# Redesigning a minibinder against a DUF501 domain-containing protein

The target is a DUF501 domain-containing protein from Actinomycetota.

Target sequence: MLTHSDEDRLVVEAQLGRELRGDWAVVRRCHLGVPMAIESYPRTPDGAPFPTLFWLTCPVLAKRAGRLEGDGWMAALTERLEAEGNLRARLARAIERYRARRDAHEPVQGGGGPPGGGPDRVKCLHAHLAHELADPPNPIGALTLAAAGYPDCREPCFRVVEPG

Starting binder: MKKKLSEEEVEEYSKKLRKVAKKVKRKKFKKKFLKKLAKKAKSKKLKKQLKLFERMVVAAAYVGFSKEQLKDIVIWLYSYSPDPLELLNEFA

Structure prediction before any mutation:
Amino acid sequence: MLTHSDEDRLVVEAQLGRELRGDWAVVRRCHLGVPMAIESYPRTPDGAPFPTLFWLTCPVLAKRAGRLEGDGWMAALTERLEAEGNLRARLARAIERYRARRDAHEPVQGGGGPPGGGPDRVKCLHAHLAHELADPPNPIGALTLAAAGYPDCREPCFRVVEPG
Amino acid sequence: MKKKLSEEEVEEYSKKLRKVAKKVKRKKFKKKFLKKLAKKAKSKKLKKQLKLFERMVVAAAYVGFSKEQLKDIVIWLYSYSPDPLELLNEFA
């Protein structure tokens, strides 16, 4: 069962800049104990499918992932998947683990593929990062995390400047 | 045509990456590591490549990448610049 404390709710909602509804839990924390990734139930309170299983909540990594996307990393990693069958096979296994874990909560009828793309295409670095942090291994997530770097924050990030 | 790393070279560099990552967890070594990288950053292109190398080594220190993931990282670094892999020889 996916549960979270009131304290974690306040921190994660501040990190994402929005309210979260439904069931979710923190599945990865940084070196300062701050949430980095959450796992969400695959159905909204209204009963609609919610196919995104893992969410990246670390604002430092989210910003760095966006910069890597702007620098063309999704296309570069897609080219590498085309060139390296072993890498592609390992990504396919990571996608299968992702789907199995999501379906263990509740099967999602008519749900699309994972938000990071299939085994031959990289569609979202944030999704792959969240997967690697929550439930490694994801080889694209690992490469993305290595390129983004581990956040070596000196102070917790939960005092976000924007919502004020 | 760019030369590909052999499987033996990938294995060797992945082990060196893990060794350097373990050393970077120590404050004194990390300080020397960062200072040396700053001295080597002579151009905008090299500065960007060394920043990527720095990030990958630091991530390897904290994330605990698997042997296969370290090999993926080595191949990636080599694809963009052989200079960061030469640094593993220096620091390992």

All structures and binding changes here are computed, not measured.

## Round 1

Q: Binder A59, in helix 3, rests against target A146 and G149; K27, in helix 2, has no steady contact. Is K27P+A59S predicted to enhance affinity, reduce it or be neutral?

A: Enhance it, making this the incumbent. S59 hydrogen-bonds to the backbone of target L145 and Y150, and binder Y62 and V63 gain packing. P27 stays off the interface, so the small hydroxyl anchor is the likelier cause.

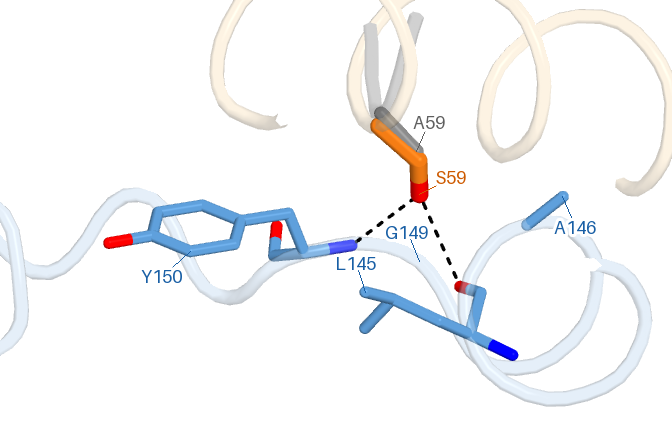
A59S beside target L145, A146, G149 and Y150, with the old side chain gray, the new orange and target residues blue. Only one of the repeated predictions is pictured each time, with dashes for its possible hydrogen bonds; only those that persist from model to model count as bonds in the text.

## Round 2

Q: Besides S59's bonds, the binder sets loop residue F65 against target A142 and L145, and helix 4's E68 and W76 against target R90 and W73/L77/R80, respectively. If I introduce S59I+F65Y+E68D+W76Y, does predicted binding go down?

A: Yes, sharply. No reliable pose emerges. Isoleucine cannot make serine's side-chain bonds, but any of the mutations could contribute.

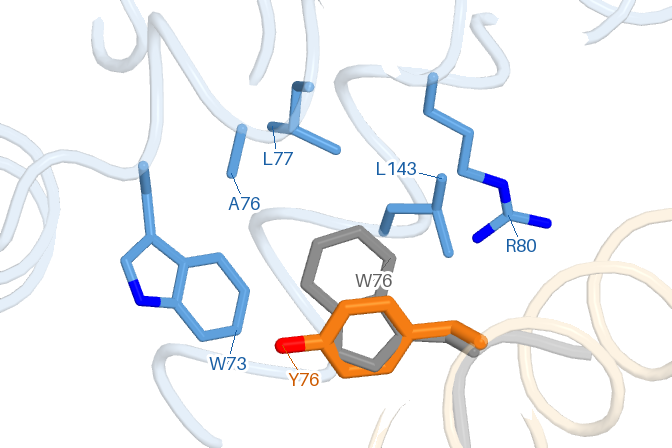
W76Y overlaid on the incumbent's pose, near target W73, L77 and R80.

## Round 3

Q: Binder S59 holds the target backbone, while Q69, in helix 4, hydrogen-bonds to target E132 and touches P137 and A142. Up, down or flat: where does S59A+Q69N send predicted binding?

A: Down. A59 merely touches target A146, and N69 only A142. Losing both polar anchors probably explains it: alanine lacks the hydroxyl, and asparagine has less reach.

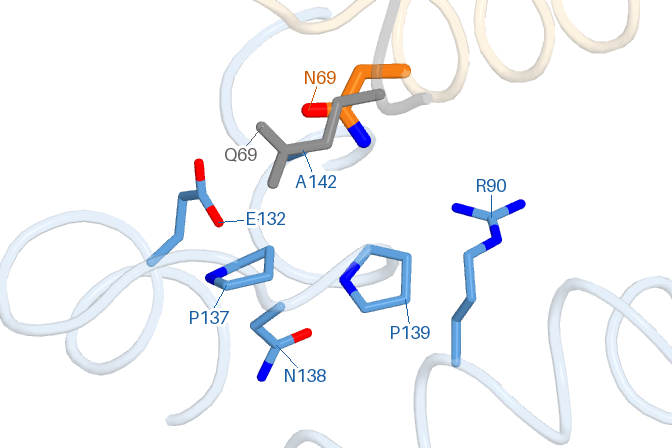
Q69N near target E132, P137 and A142.

## Round 4

Q: Binder R55, in helix 3, touches target G149 near the positive R64; I75, in helix 4, leans on target R80. How would you classify R55N+I75K's predicted effect on affinity?

A: Enhancing; both mutations carry forward. N55 hydrogen-bonds to target A147's backbone and packs against A148 and G149, while K75 only grazes target R80 and E84. Trading charge repulsion for a hydrogen bond plausibly helps.

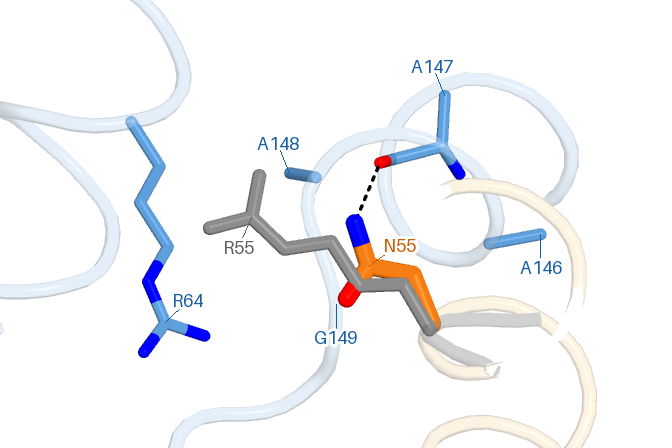
R55N near target R64, A147, A148 and G149.

## Round 5

Q: Binder Y62, in helix 3, contacts target H31, Y150 and D152. In helix 4, E68 meets target R90, I73 meets A146, and W76 covers W73, L77, R80 and L143. Does Y62T+E68D+I73V+W76L lower predicted binding?

A: Yes, it drops. D68 and V73 keep their partners, but T62 retains only target Y150, and L76 only W73 and L143. Binder K30 and V58 also lose target D152, suggesting that the tyrosine supports this whole edge.

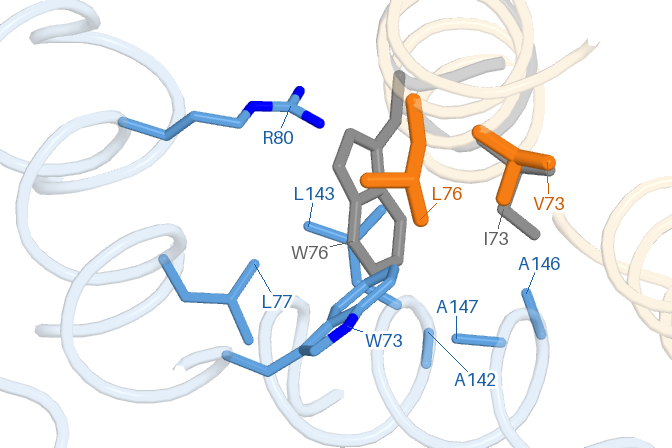
W76L and I73V near target W73, L143 and A146.

## Round 6

Q: Binder L52, in helix 3, packs against target W73 and A147, and E68 against target R90. Is predicted binding up, down or flat with L52M+E68H?

A: About flat, so the incumbent stays. Both replacements keep the same partners. Methionine seems an adequate hydrophobic substitute, and position 68 apparently needs no negative charge.

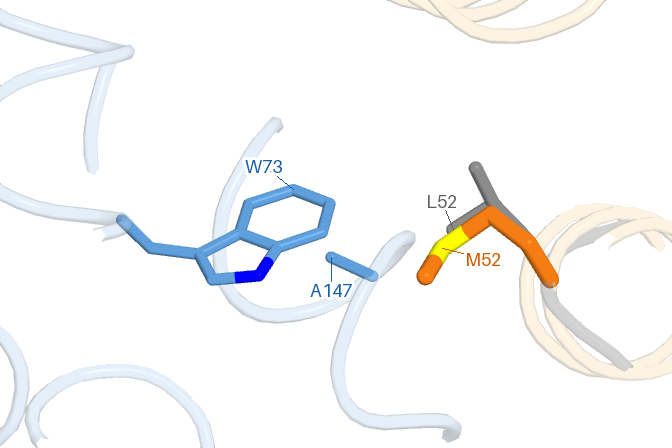
L52M beside target W73 and A147.

## Round 7

Q: Binder Q69 bonds to target E132 and touches A142; its helix 4 neighbor L70 has no lasting target contact. Is Q69E+L70I predicted to be enhancing, reducing or neutral?

A: Strongly reducing, with no dependable pose. Glutamate would replace a hydrogen-bond donor with a negative charge facing target E132, a likely repulsion, though L70I may also matter.

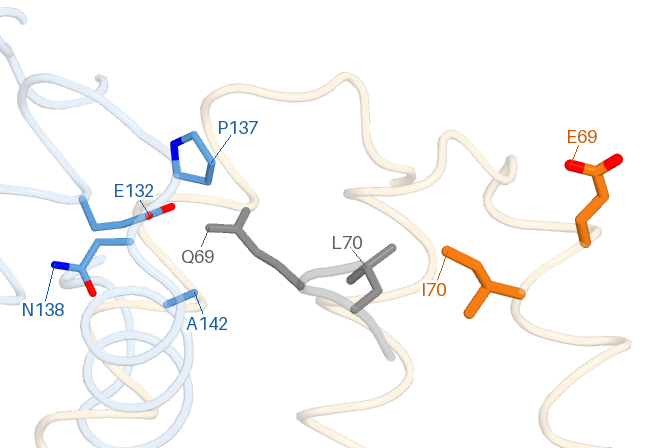
Q69E and L70I overlaid on the incumbent's pose, near target E132 and A142.

## Round 8

Q: Binder F65 lies against target A142 and L145. D72, in helix 4, salt-bridges target R90, makes a backbone hydrogen bond with R80 and touches L143. Will predicted binding fall with F65M+D72E?

A: Yes, steeply. M65 scarcely reaches the ring's former partners. E72 bridges target R80 and R90 but approaches the negative E84 and leaves L143. An extra salt bridge apparently cannot offset poorer fit.

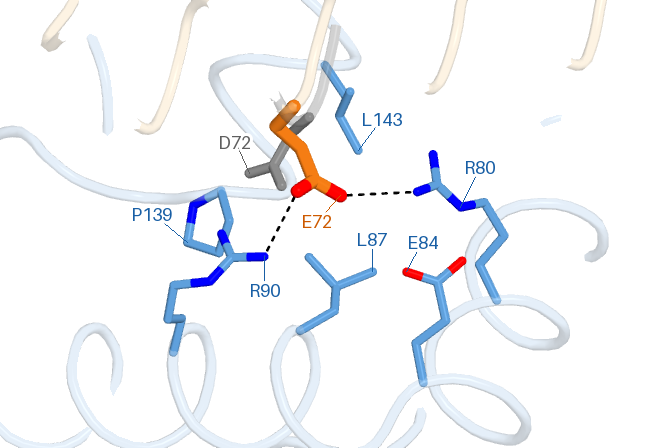
D72E among target R80, E84, R90 and L143.

## Round 9

Q: Binder Y62 spans target H31, Y150 and D152, and W76 covers target W73, L77, R80 and L143. Which way does Y62K+W76I move predicted binding, if at all?

A: Down. K62 keeps only target Y150, and I76 loses L77. Despite gains elsewhere, binder K30 and V58 again lose target D152, pointing to the missing tyrosine.

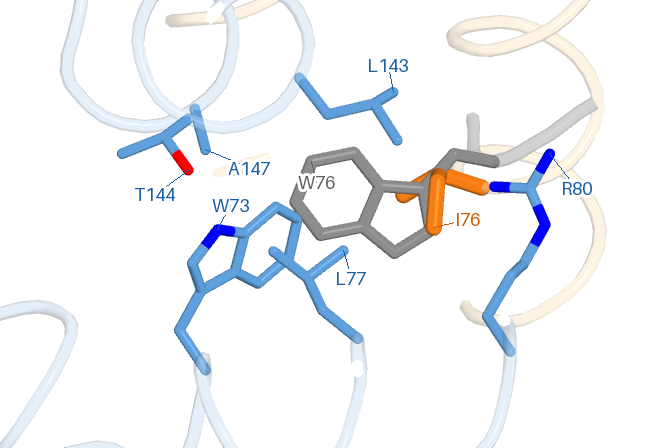
W76I near target W73, L77, R80 and L143.

## Round 10

Q: Binder F65 contacts target A142 and L145; Y80, in helix 4, has no steady partner. Should F65H+Y80F enhance, reduce or preserve modelled affinity?

A: Reduce it greatly. F80 remains unengaged, H65 keeps only target A142, and binder S59 loses both backbone bonds. A more polar ring at 65 may unsettle that neighboring anchor.

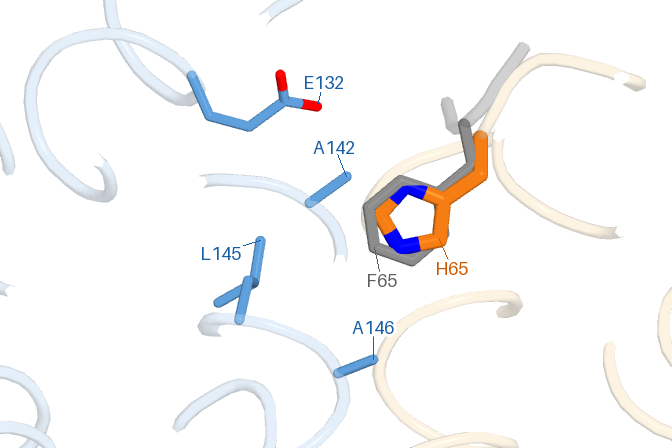
F65H near target A142, L145 and A146.

## Round 11

Q: In binder helix 4, Q69 bonds to target E132, I73 touches A146, K75 brushes R80 and E84, and Y80 has no steady contact. Does Q69M+I73T+K75P+Y80A weaken predicted binding?

A: Yes, severely, and the pose shifts. M69 loses the hydrogen bond, T73 hardly touches the target, and P75 and A80 have no lasting contacts. Proline may also distort the helix.

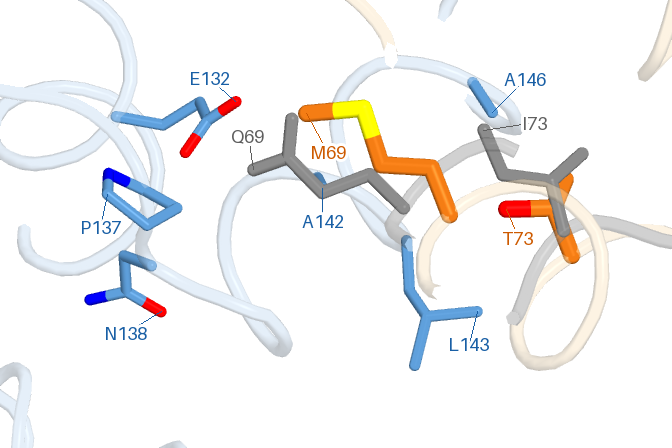
Q69M and I73T near target E132, A142, L143 and A146.

## Round 12

Q: Binder V58, in helix 3, touches target D152, while D72 engages target R80, R90 and L143. Up, down or flat for V58D+D72I's predicted binding?

A: Far down, with no credible pose. The pair would put an acid beside an acid and remove a salt bridge; either could be costly.

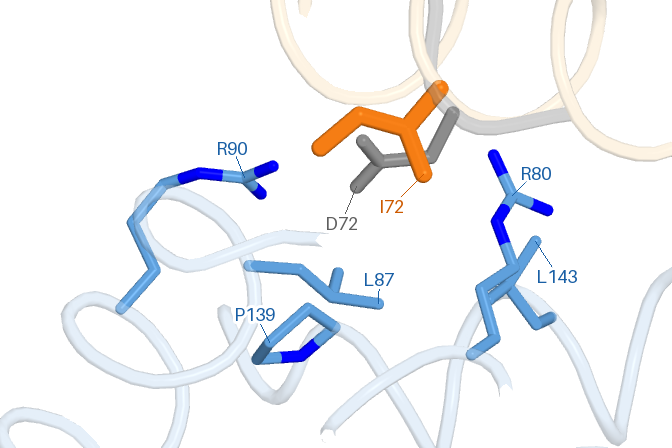
D72I overlaid on the incumbent's pose, near target R80, R90 and L143.

## Round 13

Q: Binder M56, in helix 3, packs against and backbone-bonds to target A146. F65 meets target A142 and L145, E68 meets R90, and Y80 nothing steadily. How does M56L+F65Y+E68Y+Y80V classify for predicted affinity?

A: Strongly reducing. L56 keeps only the backbone bond, and Y68 and V80 lack steady partners. Y65 hydrogen-bonds to the backbone of target A142 and A146 but leaves L145. The lost packing may outweigh those bonds.

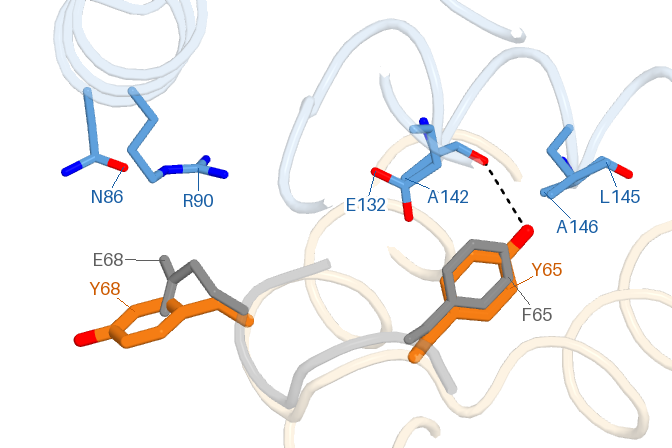
F65Y and E68Y near target R90, A142, L145 and A146.

## Round 14

Q: Binder S59 bonds to target L145 and Y150, and D72 pairs with target R90. If I introduce S59K+D72S, does predicted binding drop?

A: Yes, heavily, leaving no trustworthy pose. Lysine is probably too bulky so near the target backbone, and serine cannot form the salt bridge.

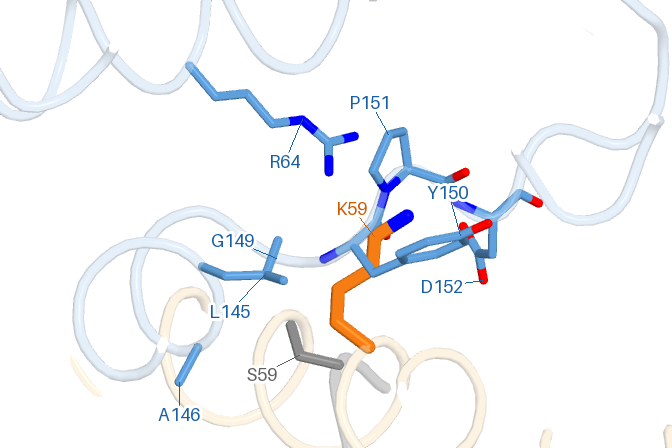
S59K overlaid on the incumbent's pose, near target L145, A146 and Y150.

## Round 15

Q: Binder K30, in helix 2, salt-bridges target D152. L52 contacts target W73 and A147, Q69 bonds to E132, and K75 skims R80 and E84. Does K30G+L52Q+Q69L+K75Q leave predicted binding up, down or flat?

A: Far down. G30 and Q75 lose contact, Q52 barely reaches the target, and L69 touches target P139 and A142 without bonding to E132. These losses probably add up.

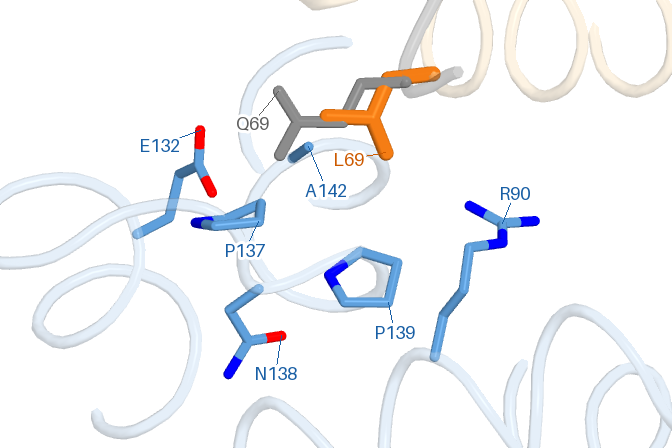
Q69L near target E132, P139 and A142.

## Round 16

Q: Binder Y62 contacts target H31, Y150 and D152; D72 bridges R90; K75 grazes R80 and E84; Y80 has no steady partner. Is Y62F+D72N+K75Q+Y80R expected to enhance affinity, reduce it or be neutral?

A: Reduce it markedly, with no convincing pose. Neutralizing D72 is a plausible cause, though the lost tyrosine hydroxyl and the other mutations cannot be excluded.

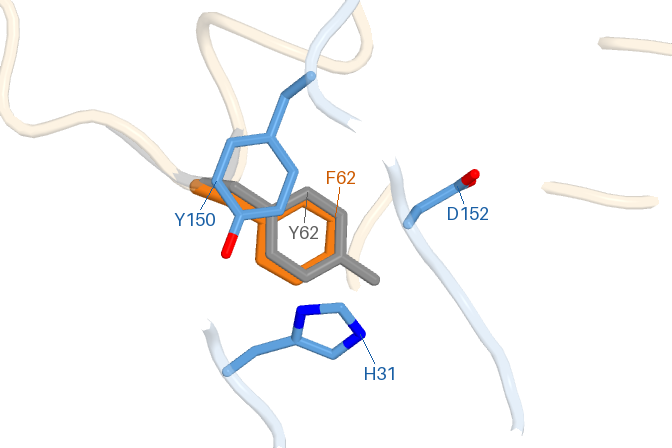
Y62F overlaid on the incumbent's pose, near target H31, Y150 and D152.

## Round 17

Q: Binder E54 (helix 3), G64 (loop) and Y80 lack steady target contacts, while W76 covers target W73, L77, R80 and L143. Does E54R+G64D+W76L+Y80R lower predicted binding?

A: No, it goes up, giving a new incumbent. L76 keeps target W73 and L143, and binder R80 now lies against W73, perhaps compensating for the smaller leucine. R54 and D64 make no steady contact, and binder K51 nears the like-charged target R67. The contacts only partly explain the gain. W76L and Y80R each appeared in a losing variant, so their context seems to matter.

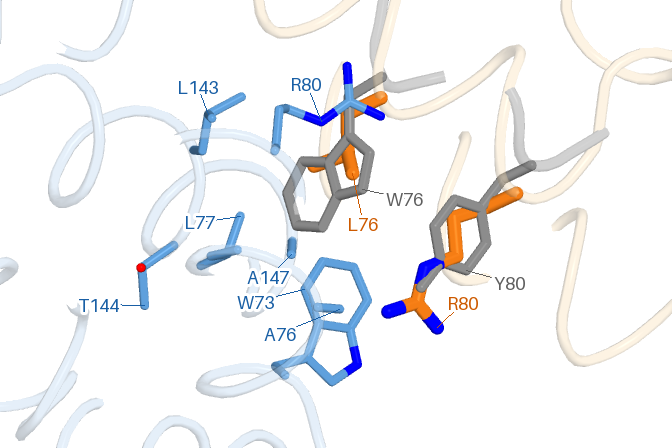
W76L and Y80R near target W73, L77, R80 and L143.

## What does this target want?

The best design carries the mutations from rounds 1, 4 and 17 and is predicted to bind far better than the start.

Final binder: MKKKLSEEEVEEYSKKLRKVAKKVKRPKFKKKFLKKLAKKAKSKKLKKQLKLFRNMVVSAAYVDFSKEQLKDIVKLLYSRSPDPLELLNEFA

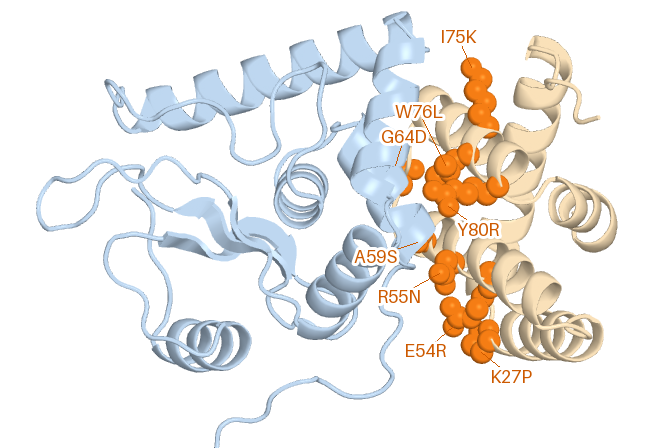
The final complex, target pale blue and binder pale orange, with side chains changed from the start as orange spheres.

The predictions favor short polar side chains, binder N55 and S59, bonding to the exposed backbone from target L145 to Y150. Around them, they favor hydrophobic packing from binder M56, F65 and I73, and Y62 spanning target H31, Y150 and D152. Binder K30, Q69 and D72 supply matched partners for target D152, E132 and R90.

Near target W73 there is more latitude: leucine or methionine at binder position 52, and leucine at 76 alongside arginine at 80. Position 68 also tolerates histidine.

The predictions disfavor bulk at binder position 59, acids facing target E132 or D152, and replacing Y62, F65, Q69 or D72, even conservatively. Because mutations always came in groups, these individual preferences remain inferences.